The target is ribonuclease T1 from Leotiomyceta, or possibly one domain of it.

Target sequence: MKAVATTFLLPLALAAPPNIFKRALPDHTPVNIPNFDGFDANCGGTTIAADDIFNAVAWGTNLQRAGQTVGSNNYPHYYGNGEAFKFQDDLCNQQPQNNRQEFPIVKGDTYDGDPDDAGLYRAIYVHDPNSQPDFEGNPTSTYCGTIYHAGSDNSFKGCDVST

Starting minibinder sequence: DDAELIRLFRRLERLRDKIIEASRQLAELDSSDSDDEARRAFRETERRRLVNFLDGLREKYREVLRRFIAEYREMMAQ

Modelled complex:
């Protein structure tokens, strides 16, 4: 269990991506989220970091604008608000709001389709994919809130979102 | 049999690609120059987020690498 295993485990090398048959995802690029105040969420006693929430919304927005999704559940996708959450932003509370999306939150990373990473926590946001980006090409999204699966039945509970 | 090792290896590849991408974007921000103060403030906020994102990705890479090594060792044992 020696040299061969070590050899295969090498490299955070600067190698070019090897896979010419892989469909390229978009870059992680800036997104304006003007109503995001930068607070952590508390989901049934678990703290979800503000940066992880922000990165989930931004990455979900990047994917939408590229016409792409990740994972077998095709994130980001429409969130119907069947639980009738009252978010702080009125845009998020419209019913229907066809541009309201959910996207998994991953600690220190962005969700890229691995089934082990989807976890319990979702960022809810609104993004109009036809909206005009700003002068630097940065789109805008509205943060709604953070929700999570607390039980075995796929229903959501709200995290502490400063109602 | 080898499915978990392959999955972990592909996850390492995706993390590497994200680290390379974020590092290039950080270098581009650091090389940019603008006399617009609002744009400078936006760039500094973005720079801080990229630095934090890179730190998170590097930590995740180390975690997944430890799992890959452990899985490989378990597979090679009787």
């Amino acid at each position: 269990m020696k040299a061969v295993a070590t050899t295969f485990l090498l490299p955070l090398a600067l190698a070019a991506p090897p896979n010419i048959f892989k469909r390229a995802l978009p870059d992680h690029t800036p997104v304006n989220i003007p109503n995001f105040d930068g607070f952590d969420a508390n989901c049934g006693g678990t703290t979800i970091a503000a940066d992880d929430i922000f990165n989930a919304v931004a990455w979900g927005t990047n994917l939408q604008r590229a016409g792409q999704t990740v994972g077998s559940n095709n994130y980001p996708h429409y969130y119907g608000n069947g639980e009738a959450f009252k978010f702080q932003d009125d845009l998020c509370n419209q019913q229907p709001q066809n541009n309201r999306q959910e996207f998994p939150i991953v600690k220190g990373d962005t969700y890229d389709g691995d089934p082990d990473d989807a976890g319990l926590y979702r960022a809810i946001y609104v993004h109009d994919p036809n909206s005009q980006p700003d002068f630097e090409g940065n789109p805008t999204s509205t943060y709604c809130g953070t929700i999570y699966h607390a039980g075995s039945d796929n229903s959501f509970k709200g995290c502490d979102v400063s109602t | 049999d080898d499915a978990e090792l392959i999955r972990l290896f592909r996850r390492l590849e995706r993390l590497r690609d994200k680290i390379i991408e974020a590092s290039r974007q950080l270098a581009e921000l650091d090389s940019s120059d603008s006399d617009d103060e609002a744009r400078r403030a936006f760039r500094e906020t973005e720079r801080r987020r990229l630095v934090n994102f890179l730190d998170g990705l590097r930590e995740k890479y180390r975690e997944v690498l430890r799992r890959f090594i452990a899985e490989y060792r378990e597979m090679m044992a009787q």

Every structure and binding outcome described here is a computational prediction, not a measurement.

The first mutant changes the binder's glutamate 21 to serine, glutamine 25 to tyrosine and phenylalanine 53 to histidine. It is predicted to be deleterious relative to the starting design, which remains the reference, meaning the best design so far and the parent of each new mutant. In a shifted pose, Ser21 keeps a hydrogen bond to the backbone of target His28, while Tyr25 trades its own for packing against His28 and Pro30. Binder Phe53 lies against target His28, Asp109 and Thr110, whereas His53 reaches Asn55 and Asp109, perhaps leaving that patch less well covered.

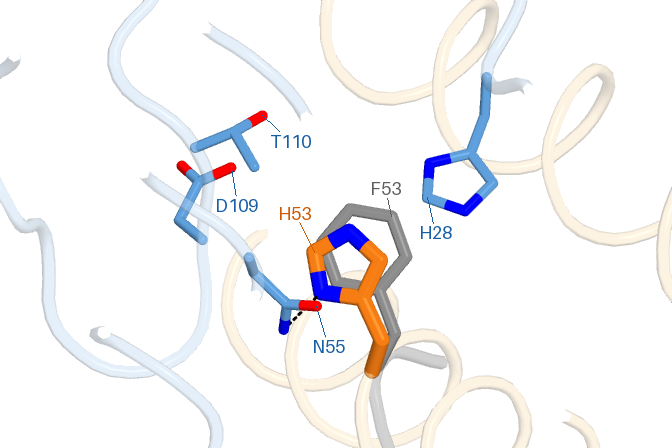
Phenylalanine 53 to histidine, with the old side chain gray, the new one orange, and target His28, Asn55, Asp109 and Thr110 blue. Each close-up shows one of several predicted models, with close polar atoms joined by dashes; the text counts only contacts that most of the models share.

Combining phenylalanine 9 to tyrosine with glutamine 25 to tyrosine and phenylalanine 53 to histidine is predicted to be strongly deleterious. No reliable pose emerges. Binder Phe9 has no lasting target contact, so disturbed contacts around target His28 are a plausible cause, although they do not explain why this mutant fares worse than the first.

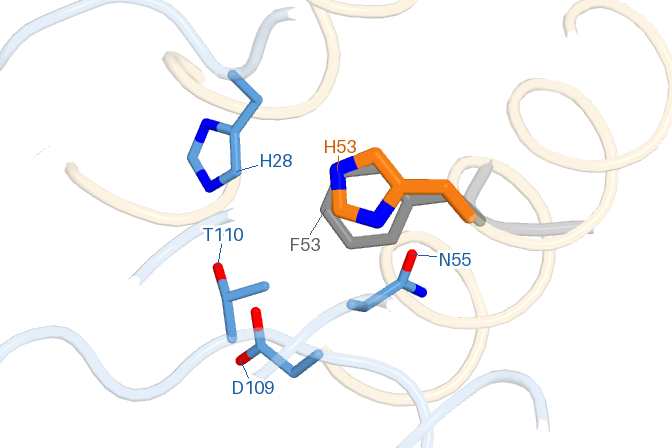
Phenylalanine 53 to histidine, overlaid on the reference pose beside target His28, Asn55, Asp109 and Thr110.

Next come glutamate 21 to methionine, arginine 39 to glutamine and arginine 73 to lysine, together predicted to be highly deleterious. The pose shifts, and binder Met21 rests against target Asp27 without the hydrogen bonds that glutamate makes to target His28. Their loss may outweigh any relief from charge repulsion. Binder position 39 only grazes the target before and after, and position 73 has no steady contact.

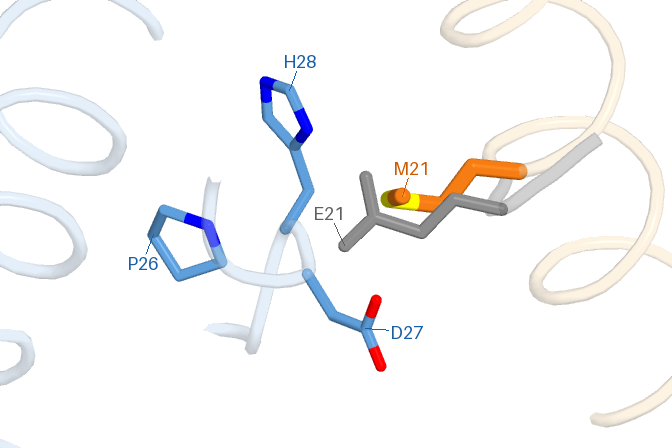
Glutamate 21 to methionine, with target Pro26, Asp27 and His28.

A mutant with leucine 15 to phenylalanine, aspartate 17 to leucine and lysine 60 to leucine is predicted to be strongly deleterious. It cannot be placed with confidence. In the reference, Leu15 and Lys60 brush target Asp109, while Asp17 makes no steady contact. Adding hydrophobic bulk and removing a positive charge beside an acidic loop could both be costly.

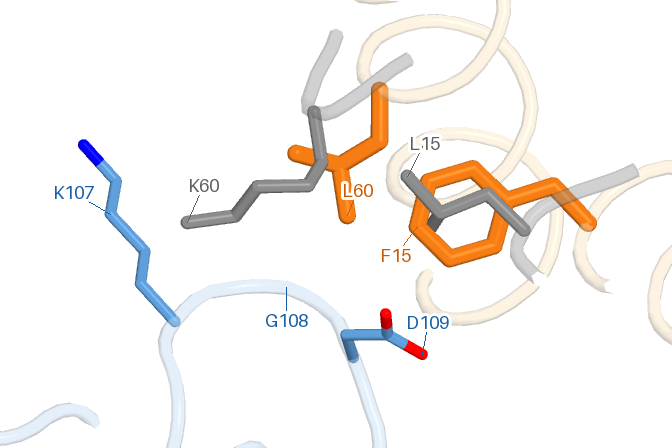
Lysine 60 to leucine and leucine 15 to phenylalanine, with target Lys107, Gly108 and Asp109.

For arginine 14 to valine, arginine 16 to tyrosine and tyrosine 61 to tryptophan, the predicted effect is neutral, and the reference stays. Binder Val14 still leans on target Asp112 but cannot form arginine's salt bridges to Asp112 and Asp114. The pose shifts, binder positions 16 and 61 lose their faint contacts, and binder Lys18 stops packing against Asp112. The Arg14 salt bridges thus seem dispensable, unless the other replacements compensate.

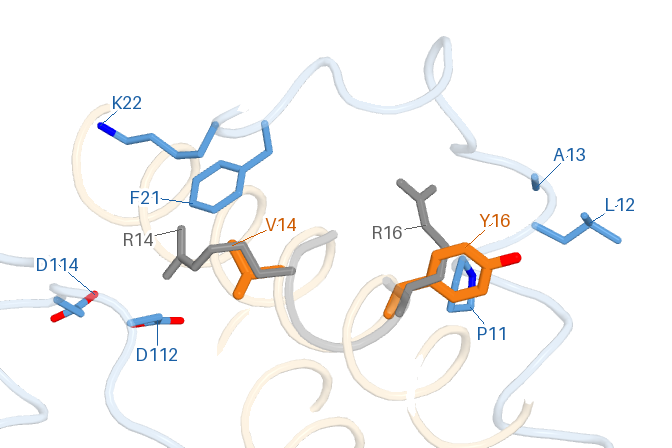
Arginine 14 to valine and arginine 16 to tyrosine, with target residues including Leu12, Phe21, Asp112 and Asp114.

Changing leucine 57 to alanine, leucine 65 to isoleucine and tyrosine 72 to histidine is predicted to be severely deleterious. The binding mode becomes uncertain. In the reference, Leu57 makes a backbone hydrogen bond with target Gly108 and packs against Asp109, Leu65 meets target Leu9, and Tyr72 skims the target's N-terminus. Alanine could keep the backbone bond but would offer much less packing surface.

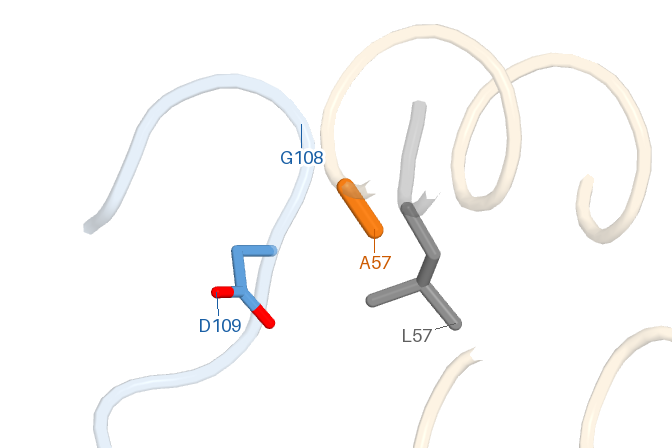
Leucine 57 to alanine, with target Gly108 and Asp109.

With glutamine 25 to glycine, glycine 56 to serine and phenylalanine 68 to tyrosine, the prediction is strongly deleterious. There is no dependable pose to inspect. Glycine removes the side chain that bonds to the backbone of target His28, and it tends to destabilize helices. Binder Gly56 and Phe68 lightly touch target Gly108 and Phe8, respectively, where larger residues might also fit poorly.

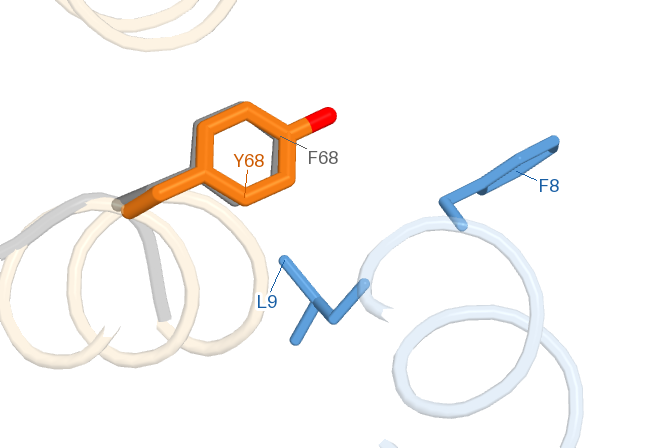
Phenylalanine 68 to tyrosine, overlaid on the reference pose beside target Phe8 and Leu9.

The replacements leucine 15 to histidine, tyrosine 61 to asparagine and isoleucine 69 to valine are predicted to be highly deleterious. Binder His15 gains a hydrogen bond to target Asp109, while Asn61 and Val69 make no stable contact. As the pose shifts, binder Gln25 settles against target His28, but Glu21 loses its hydrogen bonds to that residue. The new contacts apparently fail to offset this loss, or the smaller side chains loosen the binder's own packing.

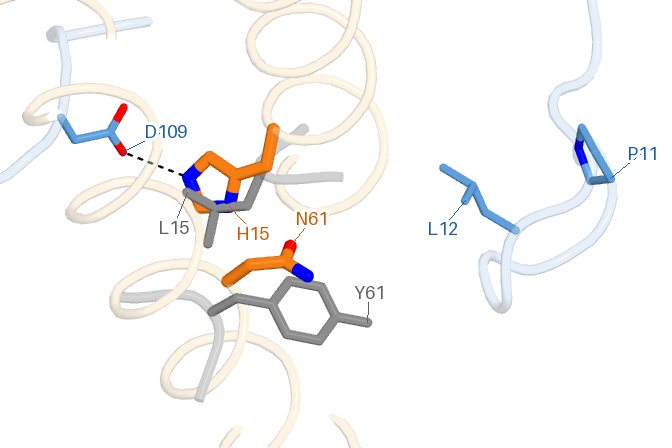
Leucine 15 to histidine and tyrosine 61 to asparagine, with target Pro11, Leu12 and Asp109.

Arginine 11 to glutamate, leucine 65 to phenylalanine and arginine 73 to valine make a mutant predicted to be strongly deleterious. Its placement is unresolved. Binder Arg11 forms a salt bridge with target Asp117 in the reference, so reversing its charge probably turns attraction into repulsion. A bulkier Phe65 against target Leu9 may contribute too.

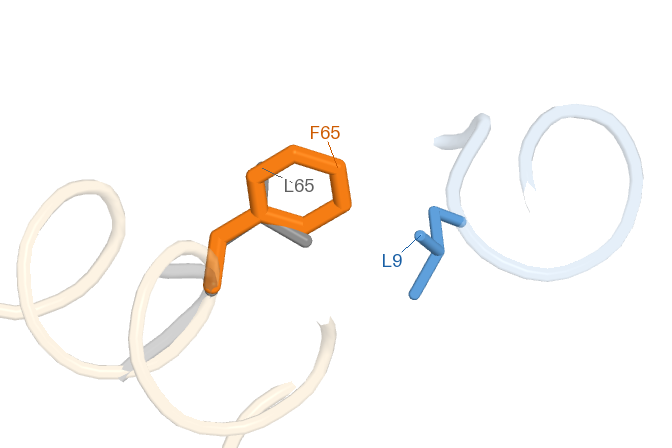
Leucine 65 to phenylalanine, overlaid on the reference pose beside target Leu9.

Taken together, glutamate 13 to glycine, glutamate 21 to aspartate and arginine 49 to lysine are predicted to be severely deleterious. No trustworthy complex results. Aspartate keeps the negative charge near target Asp27 yet may be too short to bond with His28. Lysine may not reproduce the packing of binder Arg49 against target Phe54, and glycine could weaken the first helix.

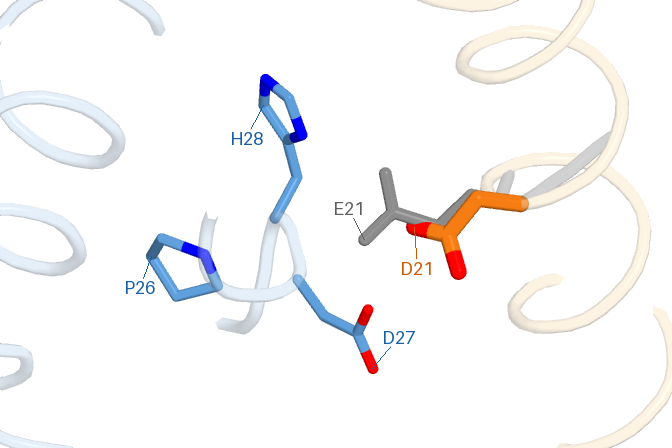
Glutamate 21 to aspartate, overlaid on the reference pose beside target Pro26, Asp27 and His28.

Another mutant carries arginine 7 to isoleucine, leucine 15 to asparagine and lysine 18 to asparagine, and is predicted to be strongly deleterious. It finds no convincing pose. In the reference, Arg7 forms salt bridges with target Asp114 and Asp116. Binder Lys18 pairs with target Asp109 and Asp112, hydrogen-bonds to Thr110 and lies against His28. Removing both charges likely strips away much of the attraction to this acidic loop.

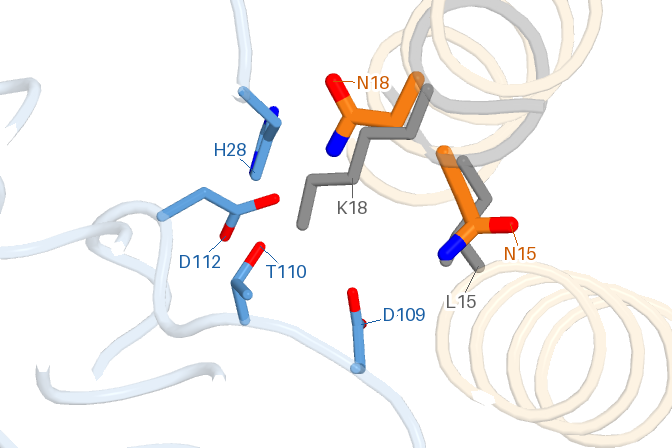
Lysine 18 to asparagine and leucine 15 to asparagine, overlaid on the reference pose beside target His28, Asp109, Thr110 and Asp112.

The set of arginine 39 to glutamate, phenylalanine 53 to histidine and methionine 76 to alanine has a highly deleterious predicted effect. The pose is too uncertain to read. Histidine again replaces the hydrophobic ring that covers target His28, Asp109 and Thr110, and binder Glu39 could be repelled by target Glu136. Binder Met76 has no steady target contact to lose.

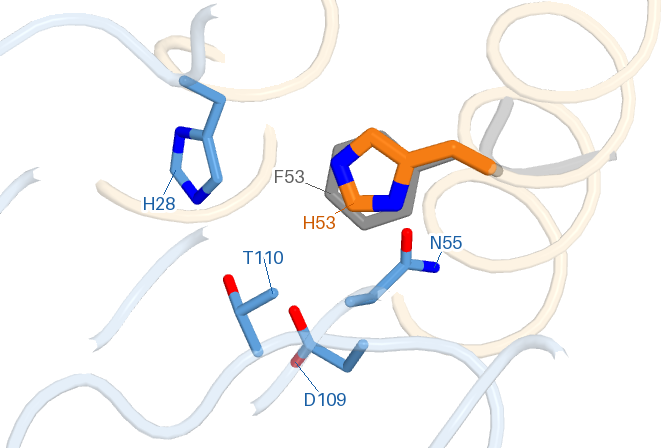
Phenylalanine 53 to histidine, superimposed on the reference pose with target His28, Asn55, Asp109 and Thr110.

Changing arginine 10 to glutamate, arginine 16 to glutamate and glutamate 21 to serine is predicted to be beneficial, and this mutant becomes the reference. Binder Ser21 keeps the hydrogen bond to the backbone of target His28 without holding a negative charge beside Asp27. Neither new glutamate steadily touches the target. In the shifted pose, binder Phe42 meets target Phe135 and Glu136, and binder Arg43 pairs with Glu136, while Arg14 loses its salt bridge to target Asp114. Relief of repulsion is a reasonable explanation, but Ser21 also appears in the deleterious first mutant and is never tested alone.

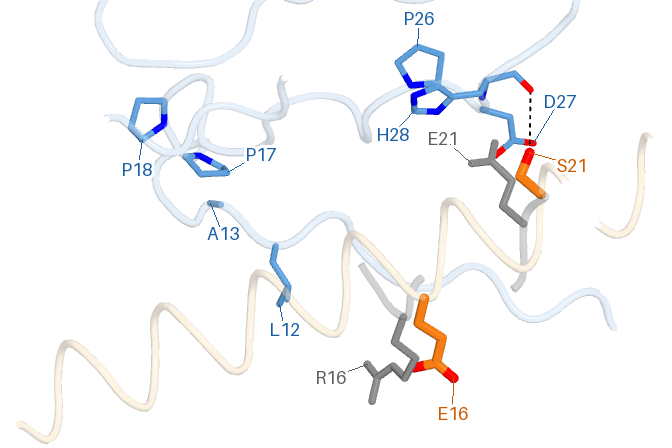
Glutamate 21 to serine and arginine 16 to glutamate, with target residues including Leu12, Pro17, Pro18, Asp27 and His28.

On this new background, asparagine 52 to glutamate, phenylalanine 53 to glutamate and lysine 60 to glutamate are predicted to be strongly deleterious. The mutant cannot be positioned reliably. In the reference, Asn52 hydrogen-bonds to target Asp51, and Phe53 and Lys60 both rest on target Asp109. Each new carboxylate would therefore face an aspartate, suggesting repulsion on top of lost aromatic packing.

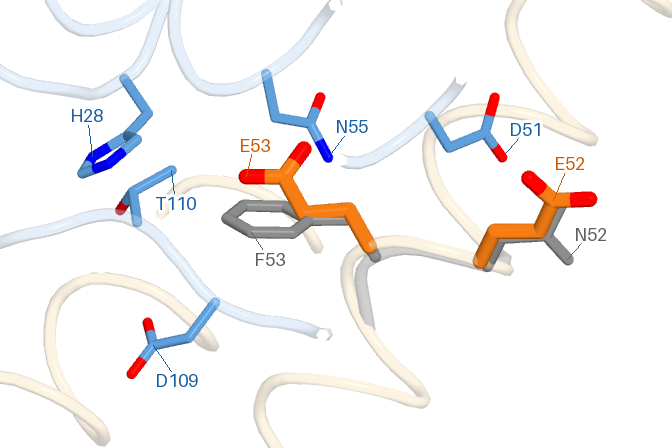
Phenylalanine 53 to glutamate and asparagine 52 to glutamate, overlaid on the reference pose beside target His28, Asp51, Asn55, Asp109 and Thr110.

For serine 21 to histidine, glutamate 46 to leucine and leucine 57 to arginine, the prediction is severely deleterious. The binder adopts a different pose. Its His21 bonds to the backbone of target Pro26 instead of His28, and its Leu46 covers target His28, Thr29 and Pro30. Binder Arg57 forms salt bridges with target Asp109 and Asp112, but the backbone bond to Gly108 is gone. Added charge pairs seem not to make up for losing the earlier arrangement.

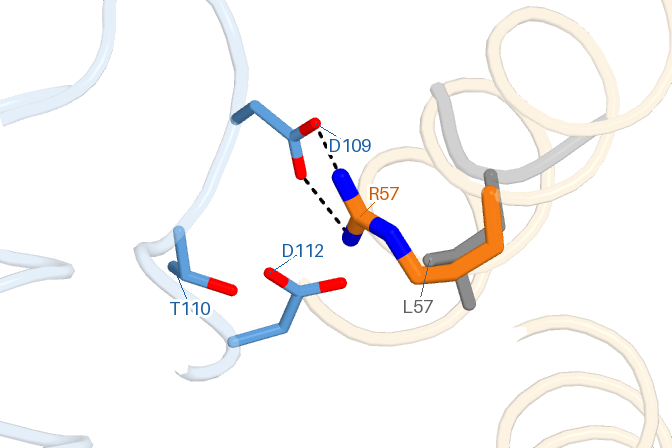
Leucine 57 to arginine, with the earlier binder overlaid on the new pose beside target Asp109, Thr110 and Asp112.

A mutant with arginine 7 to serine, arginine 14 to phenylalanine and lysine 60 to tyrosine is predicted to be highly deleterious. No clear binding mode appears. The replacements remove positive charges that meet target Asp114, Asp112 and Asp109, respectively. Because the earlier mutant with Val14 is neutral, the likelier causes are the loss of binder Arg7 or Lys60, the aromatic bulk, or the cumulative drop in charge.

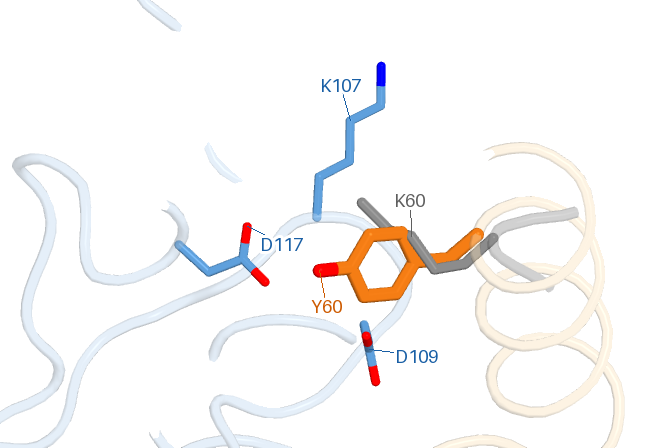
Lysine 60 to tyrosine, overlaid on the reference pose beside target Lys107, Asp109 and Asp117.

Together, phenylalanine 9 to tyrosine, arginine 11 to lysine and alanine 22 to isoleucine are predicted to be beneficial, and all pass into the reference. Where binder Arg11 pairs only with target Asp117, Lys11 pairs with Asp109, Asp112 and Asp117 and packs against Asp112 and Asp114. With the shift in pose, binder Lys60 also reaches Asp117 and Phe53 meets target Asn55, while Phe42 leaves target Phe135 and Glu136. Binder Tyr9 has no steady contact and Ile22 just grazes target His28, so the lysine's fit among the aspartates is the most visible explanation, though no mutant isolates it.

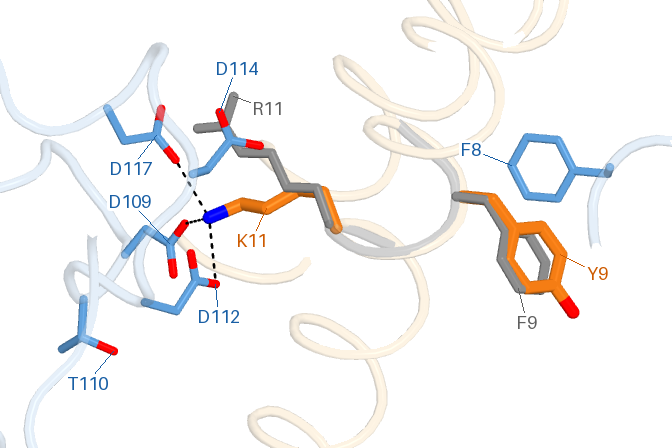
Arginine 11 to lysine and phenylalanine 9 to tyrosine, with the earlier binder overlaid on the new pose beside target Phe8, Asp109, Asp112, Asp114 and Asp117.

Introducing serine 21 to isoleucine, arginine 43 to leucine and phenylalanine 53 to histidine is predicted to be deleterious. Binder Ile21 loses the hydrogen bond to target His28, which Leu43 only brushes. Binder His53 lies on target Gly108 and hydrogen-bonds to Asp109 but gives up His28, Asn55 and Thr110. The shifted pose adds packing by binder Arg14 and Gln25 and eases a repulsion at Glu4, yet Lys11 loses its salt bridge to target Asp109 and Arg7 leaves target Pro115. The losses appear to dominate.

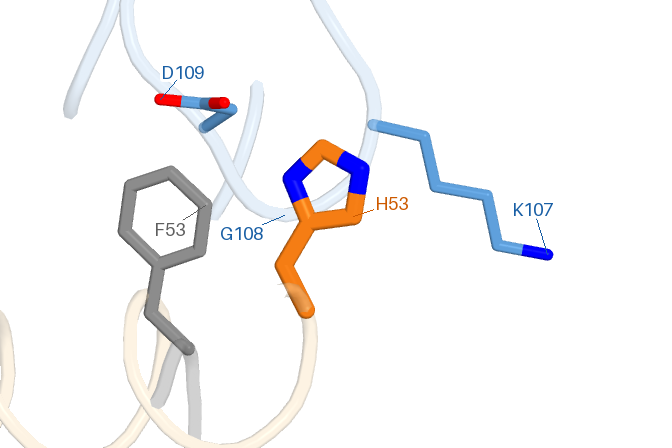
Phenylalanine 53 to histidine, with the earlier binder overlaid on the new pose beside target Lys107, Gly108 and Asp109.

The best design overall carries phenylalanine 9 to tyrosine, arginine 10 to glutamate, arginine 11 to lysine, arginine 16 to glutamate, glutamate 21 to serine and alanine 22 to isoleucine. This combination is predicted to be strongly beneficial relative to the start, and its interface is modelled with confidence.

Final sequence: DDAELIRLYEKLERLEDKIISISRQLAELDSSDSDDEARRAFRETERRRLVNFLDGLREKYREVLRRFIAEYREMMAQ

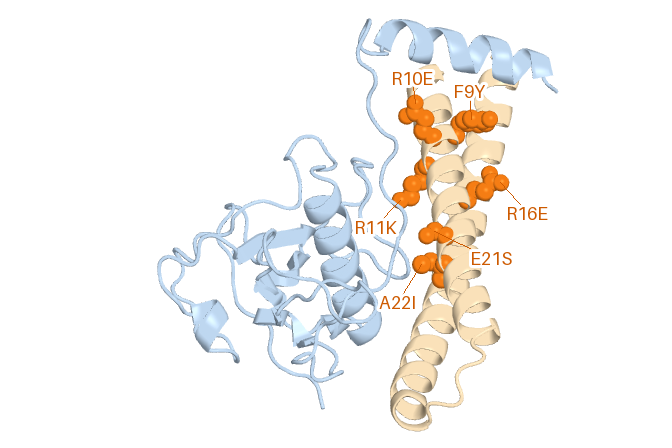
The whole final complex, with the target pale blue, the binder pale orange and the side chains that differ from the start as orange spheres.

The predictions favor a binder that presents positive side chains to the target's acidic loop from Asp109 to Asp117. Binder Arg7, Lys11, Arg14, Lys18, Lys60 and Arg67 fill this role, with Arg14 apparently replaceable by valine. Binder Arg24, Arg39 and Arg48 pair with the outlying target acids Asp27, Glu136 and Asp51. Placement seems to matter more than net charge, since glutamates are accepted at binder positions 10 and 16, off the interface.

Around target His28, the predictions favor an uncharged hydrogen-bonding residue such as serine at binder position 21, glutamine at 25 and phenylalanine at 53. The best design also keeps Leu57 against target Gly108 and Asp109, Arg49 against target Phe54, and Asn52 bonded to target Asp51.

The predictions argue against acidic side chains facing the target's aspartates, removing several positive charges at once, new glycines within the helices, and hydrophobic residues at binder position 21. Every mutant with histidine at 53 also fares worse. Because replacements are always tested in groups, these preferences are inferences from combinations.